# Sequence determinants of a nanobody interface with a sigma-E family factor

The target is an RNA polymerase sigma-70 factor of the sigma-E family, from Actinomycetes; the sequence may be one domain of it.

Target sequence: MDATEELVPHDRDAAVEVLFRAEWASLRRLGFLLTDDLGLAEDLAQEAFLGLHRRWGDLDDRSSAAAYLRSSVVNGARSAHRRRALARRRPPPPDPASTAGPDAGLLLAEEHRAVLGAVRRLPRRQREVLVLRYWSGLSEAEIARTLGVSAGTVKTSAFRALATLSNRLGATDEH

Parent nanobody, with residues numbered sequentially along each chain: DVQLQASGGGSVQAGGSLRLSCVASQNISSLAAIGWYRQVPGSQRERVALIIFDFPDYAGSVEGRFTISRDNAKNSIYLQMNNLKPEDSAVYYCRARRNPAYWGQGTQVTVSS

In silico complex, binder last:
């Protein structure tokens, strides 16, 4: 009873709405993991869907649409960091609790928070590779396409990232 | 709050094998980093092996002889220890990312020459 794959309506608005319902939470999670800013993450996911709507006729199937959305969020996160638009919003309400809504609470178990903290301190390419691999579930080839780098670069970045995490997370922390 | 219980220790002759098990009180798929540590009386605990997601890393003294693995379906982490040596004798603990309040009980491994 699983023949719903590829059942994307021909009507553009309906098709995009179906994908929105299916992909919104994961794209917002991806944006949040990459930017540590829930508001920005929501903006990036929304912009990804606006772009998908404009390009609907250029896409072959649901898999291509999902790949487009992920690449859009990653590229948007990079552009946001580069433009330093977040710096002009330096006084975001000092209310981290407002970003701890139900969706934020569903993101991580307590032990994952420690790993994510270490991941967020990695260089950007290494952080992106690990997030796409372990939270988005992408293959090395899919990551390479998403980031616009060679598969060899993905492998090297992942290895360096994991070696760094092993050193930081393996400490016994004896007191 | 995640609790991890180690078991599977015992006595074995040098060259032998043992398989340690670590069972989590919660679904281990939510645990990104889990490690095996060991302690000889009078010494500090040392890391033996760590698995981050599906990436294992080993202390040099055990590489090639020990294998860490994760089985999410059984909610377990394993340490397969082959070609055991007397210097591997210790109490072995499993632990997720440091919880300063609890190491739990370990499992004793004794390797006789």
């Amino acid at each position: 009873m699983d023949a719903t794959e590829e059942l994307v309506p021909h009507d553009r608005d309906a098709a995009v709405e179906v994908l929105f319902r299916a992909e919104w939470a994961s794209l917002r999670r991806l944006g949040f993991l990459l930017t540590d800013d829930l508001g920005l993450a929501e903006d990036l996911a929304q912009e990804a869907f606006l772009g998908l709507h404009r390009r609907w006729g250029d896409l072959d199937d649901r898999s291509s649409a999902a790949a487009y959305l992920r690449s859009s969020v990653v590229n948007g996160a990079r552009s946001a960091h580069r433009r330093r638009a977040l710096a002009r919003r330096r006084p975001p309400p000092p209310d981290p609790a407002s970003t701890a809504g139900p969706d934020a609470g569903l993101l991580l178990a307590e032990e994952h928070r420690a790993v994510l903290g270490a991941v967020r301190r990695l260089p950007r390419r290494q952080r992106e590779v690990l997030v796409l691999r372990y939270w988005s579930g992408l293959s090395e080839a899919e990551i390479a396409r998403t980031l616009g780098v060679s598969a060899g670069t993905v492998k090297t970045s992942a290895f360096r990232a994991l070696a760094t995490l092993s050193n930081r997370l393996g400490a016994t922390d004896e007191h | 709050d995640v609790q991890l219980q180690a078991s599977g220790g015992g006595s074995v002759q040098a060259g032998g094998s043992l398989r340690l098990s670590c069972v989590a009180s919660q679904n281990i798929s939510s645990l990104a980093a889990i490690g095996w540590y060991r302690q000889v009386p009078g010494s500090q605990r040392e890391r033996v092996a760590l698995i981050i997601f599906d990436f294992p890393d080993y202390a040099g003294s055990v590489e090639g002889r020990f294998t860490i693995s994760r089985d999410n379906a059984k909610n377990s982490i394993y340490l397969q220890m082959n070609n055991l040596k007397p210097e591997d004798s210790a109490v072995y603990y499993c632990r997720a990312r440091r919880n300063p309040a609890y190491w739990g009980q370990g499992t004793q491994v004794t390797v006789s020459s």

The effect of each substitution is inferred from how a structure prediction model scores the interface, so structures and outcomes alike are computed, not measured.

## CDR2 and its neighbours on the target helices

The first trial combines two CDR2 substitutions, p.Leu50Asn/p.Phe55Val. In the parent sequence, Leu50 lies against target residues Ser166 and Leu169, while Phe55 rests on Phe159 and Leu162.

The pair is predicted to strongly destabilize the complex, and the parent sequence is retained. The model finds no reliable placement for the variant, so its new contacts cannot be read. Both changes plausibly weaken nonpolar contact, one by adding polarity and the other by removing an aromatic ring, but their shares cannot be separated.

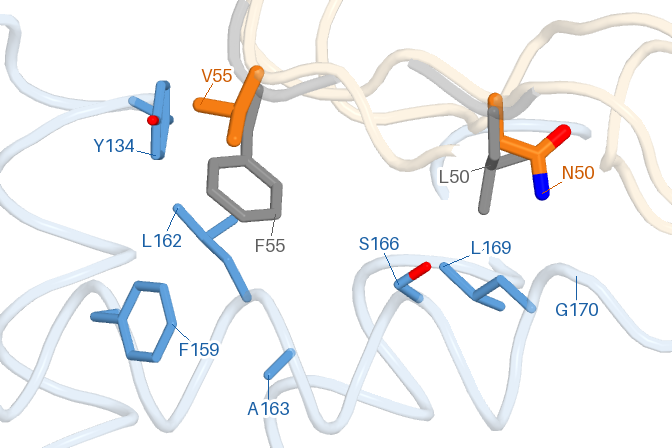
Close-up of p.Leu50Asn/p.Phe55Val, laid onto the earlier design's pose, with old side chains gray, new ones orange and target residues including Leu162, Ser166 and Leu169 blue. Each close-up shows one of several predicted models, with close polar atoms joined by dashes; only those that persist from model to model count as bonds in the text.

The second trial pairs p.Asp57Pro in CDR2 with p.Arg98Met in CDR3. Asp57 hydrogen-bonds to target Ser166 and sits against it; Arg98 has no lasting contact with the target.

Again the complex is predicted to be strongly destabilized, without a dependable pose, and the parent sequence stands. Proline cannot replace the hydrogen bond of the aspartate side chain, which may contribute, although the pairing leaves the cause open.

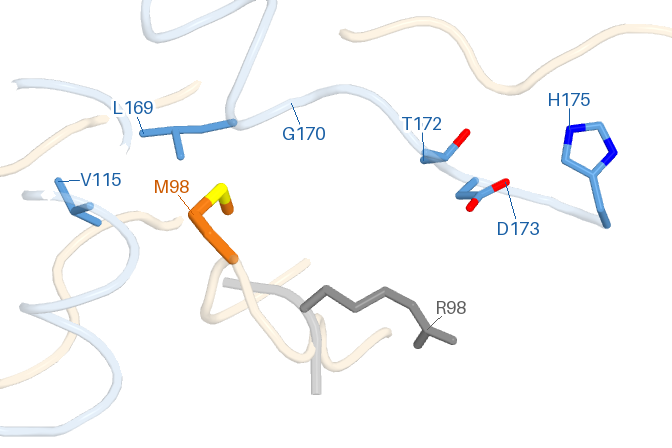
Close-up of p.Arg98Met, with target residues including Val115, Leu169 and Asp173.

The third trial makes a single change, p.Leu50Glu, at the CDR2 position that meets target Ser166 and Leu169.

This substitution alone is predicted to destabilize the complex strongly. It is not carried forward, and the model offers no trustworthy view of Glu50. The likely reason is that a negatively charged side chain is poorly suited to a site where leucine meets leucine.

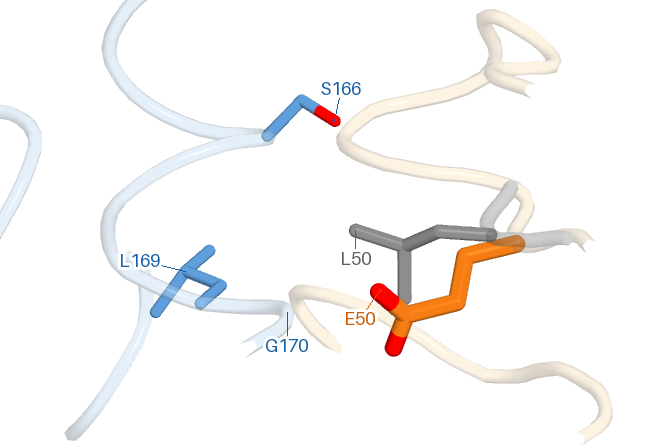
Close-up of p.Leu50Glu, laid onto the earlier design's pose, with target residues Ser166, Leu169 and Gly170.

The fourth trial, p.Leu31Phe/p.Ile52Gly, touches two loops. Leu31 in CDR1 lies against target Glu111, and Ile52 in CDR2 against Leu165 and Ser166.

A strong destabilization is predicted, and the parent sequence is unchanged. No new contacts can be assigned with confidence. Glycine has no side chain with which to cover Leu165, a plausible source of loss, but the effect of Phe31 is not isolated.

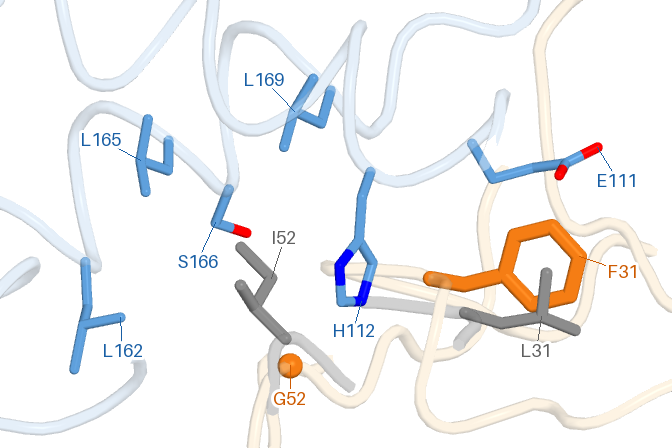
Close-up of p.Leu31Phe/p.Ile52Gly, laid onto the earlier design's pose, with target residues including Glu111, Leu165 and Ser166.

The fifth trial returns to position 55 with p.Phe55Ile alone. The parent phenylalanine contacts target Phe159 and Leu162.

The complex is predicted to be strongly destabilized, so Phe55 stays. The pose is too uncertain to show what Ile55 touches. Since isoleucine is also nonpolar, the result suggests that the aromatic ring matters here, not greasiness alone.

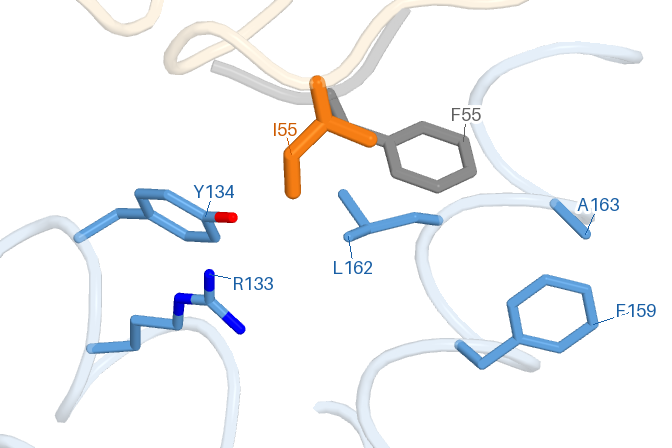
Close-up of p.Phe55Ile, laid onto the earlier design's pose, with target residues including Tyr134, Phe159 and Leu162.

## CDR1 and CDR3 around the CDR2 contact

The sixth trial is p.Ser30Arg/p.Arg95Lys. Ser30, in CDR1, forms a hydrogen bond through its backbone to target His112. Arg95, in CDR3, uses its side chain to hydrogen-bond to the backbone of Ala171.

The combination is predicted to destabilize the complex, and neither change is kept. The variant's contacts are not resolved with confidence. Lysine keeps the positive charge but has fewer hydrogen-bonding groups than arginine, which may weaken the hold on Ala171; the role of Arg30 remains unclear.

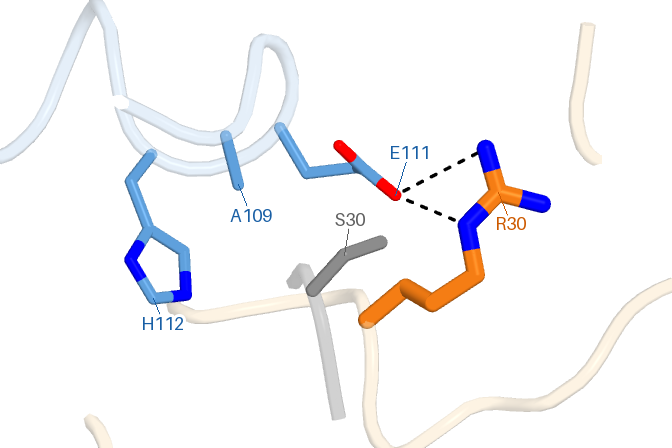
Close-up of p.Ser30Arg, with target residues Ala109, Glu111 and His112.

The seventh trial places histidine at position 55, p.Phe55His, where the parent phenylalanine meets target Phe159 and Leu162.

This time the substitution is predicted to stabilize the complex, and His55 enters the parent sequence. The new side chain keeps Leu162 but no longer reaches Phe159. Elsewhere, Leu50 gains contact with Gly170 and Arg95 forms a salt bridge with Asp173, while Arg47 and Asp57 lose their hydrogen bonds to Ser166. Histidine is smaller and more polar than phenylalanine yet still aromatic, which may suit this site.

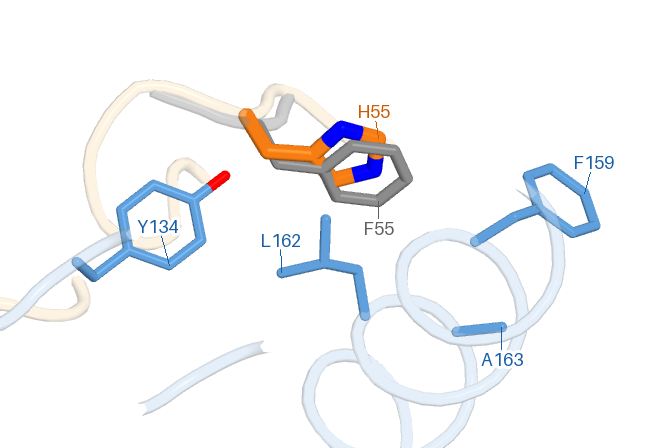
Close-up of p.Phe55His, with target residues including Tyr134, Phe159 and Leu162.

The eighth trial tests p.Ser29Arg in CDR1. Ser29 makes only a glancing contact with target His112.

The predicted stability of the complex is essentially unchanged, and the parent sequence keeps Ser29. Arg29 gains a hydrogen bond between its backbone and that of His112, but two salt bridges disappear, Arg45 with Glu174 and Arg95 with Asp173. These gains and losses may roughly cancel.

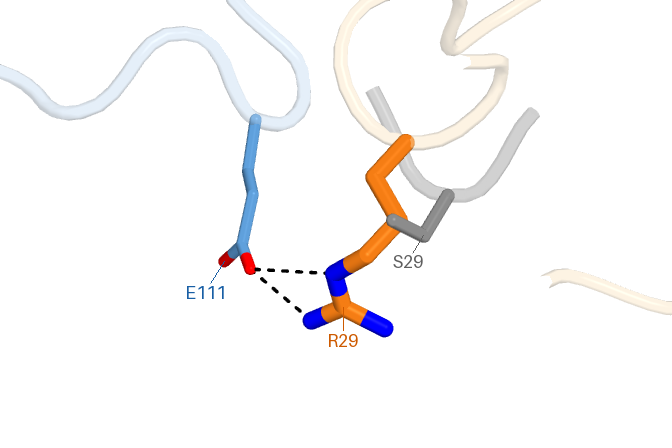
Close-up of p.Ser29Arg, with target residue Glu111.

The ninth trial joins p.Ser30Arg in CDR1 to p.Arg98Gly in CDR3. Ser30 holds target His112 through a backbone hydrogen bond; Arg98 in the current parent forms a salt bridge with Glu111 and lies against it.

The pair is predicted to stabilize the complex, and both substitutions are carried forward. Arg30 only grazes Tyr134, and Gly98 lies lightly near Glu110, Glu111 and Ala114. Arg97 gains a side-chain hydrogen bond to the backbone of Ala171, whereas Arg95 loses its own bond there and its salt bridge with Asp173, and Trp103 leaves Thr172. The contacts do not explain the gain, and the credit cannot be divided. The result does show that Arg30 is compatible with a favorable prediction, at least alongside Gly98 and His55.

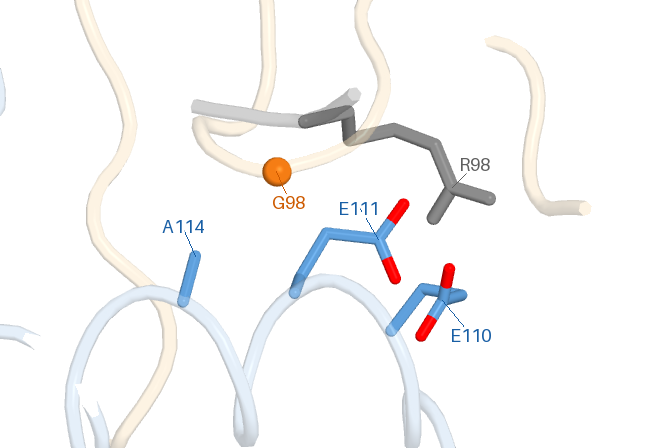
Close-up of p.Arg98Gly, with target residues Glu110, Glu111 and Ala114.

## The core and flanks of CDR2

The tenth trial is p.Ile52Leu. Ile52 now contacts target Leu165, Ser166 and Leu169.

The substitution is predicted to destabilize the complex, and Ile52 remains. Leu52 keeps Leu165 and Leu169, gains Val115 and gives up Ser166. The two side chains are equally greasy and similar in size, so the difference probably lies in their shape.

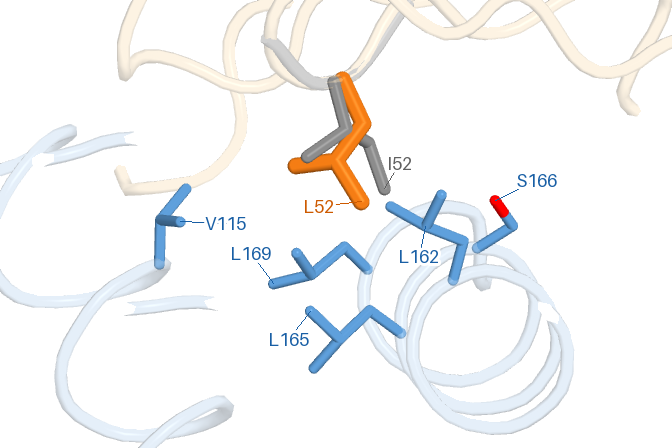
Close-up of p.Ile52Leu, with target residues including Val115, Leu165 and Ser166.

The eleventh trial, p.Asp57Asn, changes the CDR2 aspartate that sits against target Ser166.

A strong destabilization is predicted, and Asp57 is retained. Asn57 still rests against Ser166, and Trp103 even gains contact with Thr172, so the contacts do not account for the size of the loss. The plain chemical difference is the missing negative charge, which may matter here.

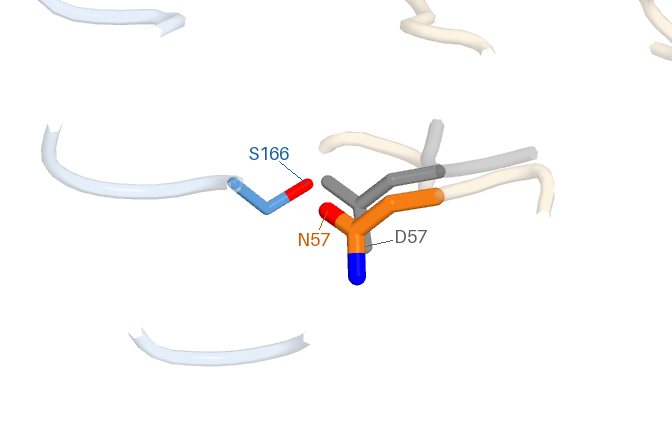
Close-up of p.Asp57Asn, with target residue Ser166.

The twelfth trial combines p.Ser29Gly in CDR1 with p.Asp54Asn in CDR2. Ser29 has no lasting target contact, while Asp54 hydrogen-bonds to Tyr134.

The pair is predicted to destabilize the complex and is set aside. Asn54 preserves the bond to Tyr134 and Gly29 touches nothing consistently, but Arg97 loses its hydrogen bonds to the backbones of Leu169 and Ala171. Loss of the charge at position 54 may contribute, though Gly29 cannot be excluded.

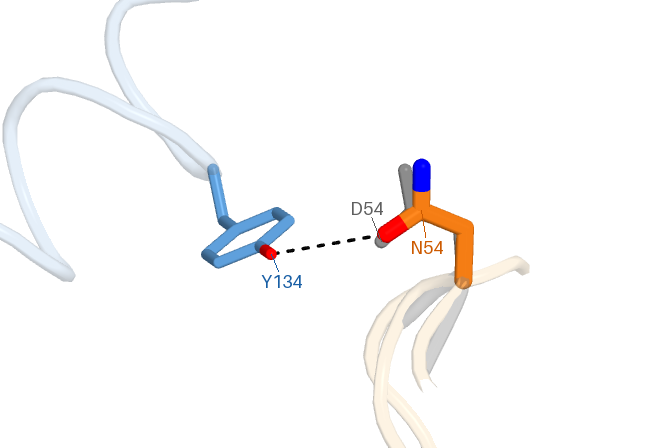
Close-up of p.Asp54Asn, with target residue Tyr134.

## CDR3 and position 55

The thirteenth trial is p.Ala101Ser, in CDR3, at a residue without a lasting target contact.

It is predicted to stabilize the complex, and Ser101 joins the parent sequence. Ser101 itself still makes no lasting contact. Instead, Arg95 takes over from Arg97 the hydrogen bonds to the backbones of Leu169 and Ala171, and Tyr37 gains Gly170 as Leu50 loses Leu169. The benefit is presumably indirect, but the contacts do not show how it arises.

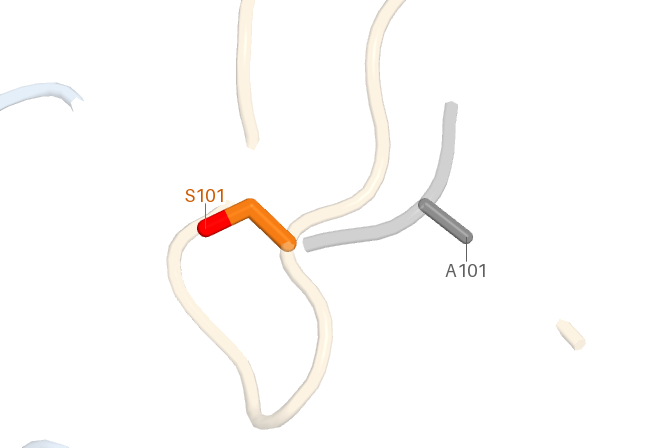
Close-up of p.Ala101Ser, with the old binder laid onto the new pose and no target residue near enough to be drawn.

The fourteenth trial replaces a CDR3 arginine with an aromatic residue, p.Arg97Tyr. Arg97 lies against target Leu169.

The change is predicted to destabilize the complex, and Arg97 stays. Tyr97 keeps Leu169 and adds Ala114 and Val115. Around it, Arg30 gains a backbone hydrogen bond to His112, Leu31 gains Glu111 and Ala32 gains Val115, but Leu31 loses His112 and Trp135, and Ala33 loses Leu169. The bulky ring may disturb how CDR1 sits, outweighing its own added contacts.

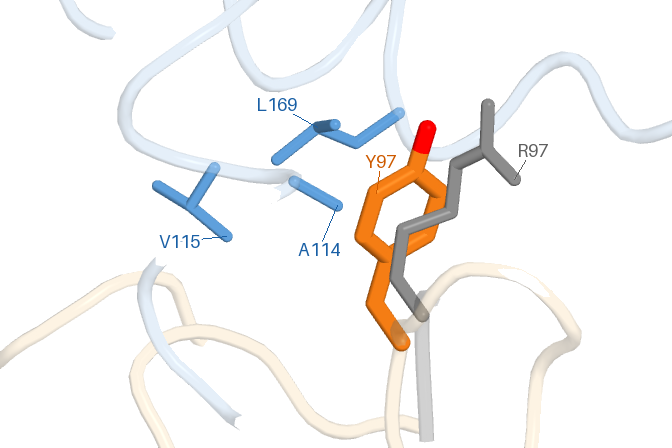
Close-up of p.Arg97Tyr, with target residues Ala114, Val115 and Leu169.

The fifteenth trial is p.His55Leu, at the CDR2 position that now contacts target Leu162.

The complex is predicted to be strongly destabilized, with no dependable placement for Leu55, and His55 is kept. As with isoleucine, a nonpolar side chain without a ring appears to be a poor substitute here.

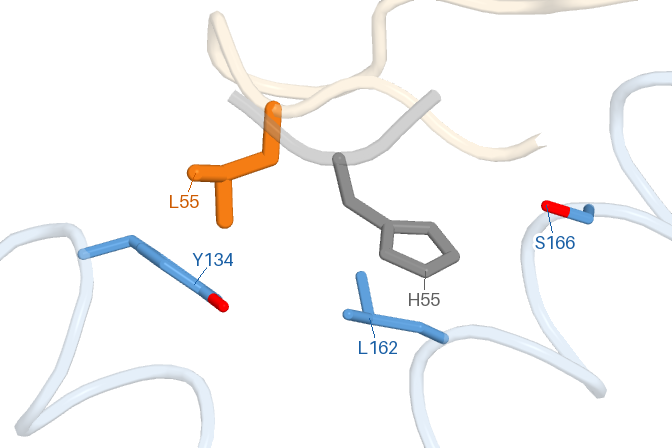
Close-up of p.His55Leu, with target residues Tyr134, Leu162 and Ser166.

## The assembled interface

The best design overall is the parent sequence after the thirteenth trial. It carries p.Ser30Arg/p.Phe55His/p.Arg98Gly/p.Ala101Ser, and its complex is predicted to be far more stable than that of the starting nanobody.

Final nanobody: DVQLQASGGGSVQAGGSLRLSCVASQNISRLAAIGWYRQVPGSQRERVALIIFDHPDYAGSVEGRFTISRDNAKNSIYLQMNNLKPEDSAVYYCRARGNPSYWGQGTQVTVSS

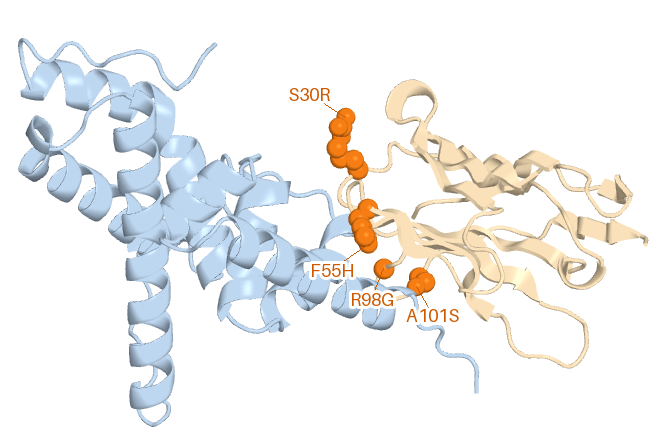
The whole final complex, with the target pale blue, the binder pale orange and the side chains that differ from the start shown as orange spheres.

## What this target wants from a binder

The predictions favor a nonpolar CDR2 core set against the target's helices. Position 50 calls for a greasy side chain such as leucine, facing Ser166 and Gly170; glutamate alone is strongly unfavorable there. Position 52 prefers isoleucine to leucine, and glycine fares badly in combination. Phe53, never varied, fills a pocket of Val115, Tyr134, Trp135 and Leu162 and is reasonably left alone.

Position 55, beside Leu162, favors an aromatic ring, with histidine ahead of phenylalanine. Isoleucine and leucine are both to be avoided, and valine also appears in a failed pair. Position 57, against Ser166, needs aspartate, since even asparagine is strongly unfavorable. Keeping aspartate at 54, near Tyr134, is prudent, although its replacement was tested only together with a change at 29.

At the edge of the site, arginines suit the exposed backbone of Leu169 and Ala171 and the acidic Glu174. Arg97 is preferred to tyrosine, and Arg95 is best kept, with the caution that lysine was tried only in a pair. Arg45, which bridges to Glu174, was not varied. Arginine at 30 with glycine at 98 is favorable as a pair, and serine at 101 helps without touching the target, a reminder that a loop's support can matter as much as its contacts.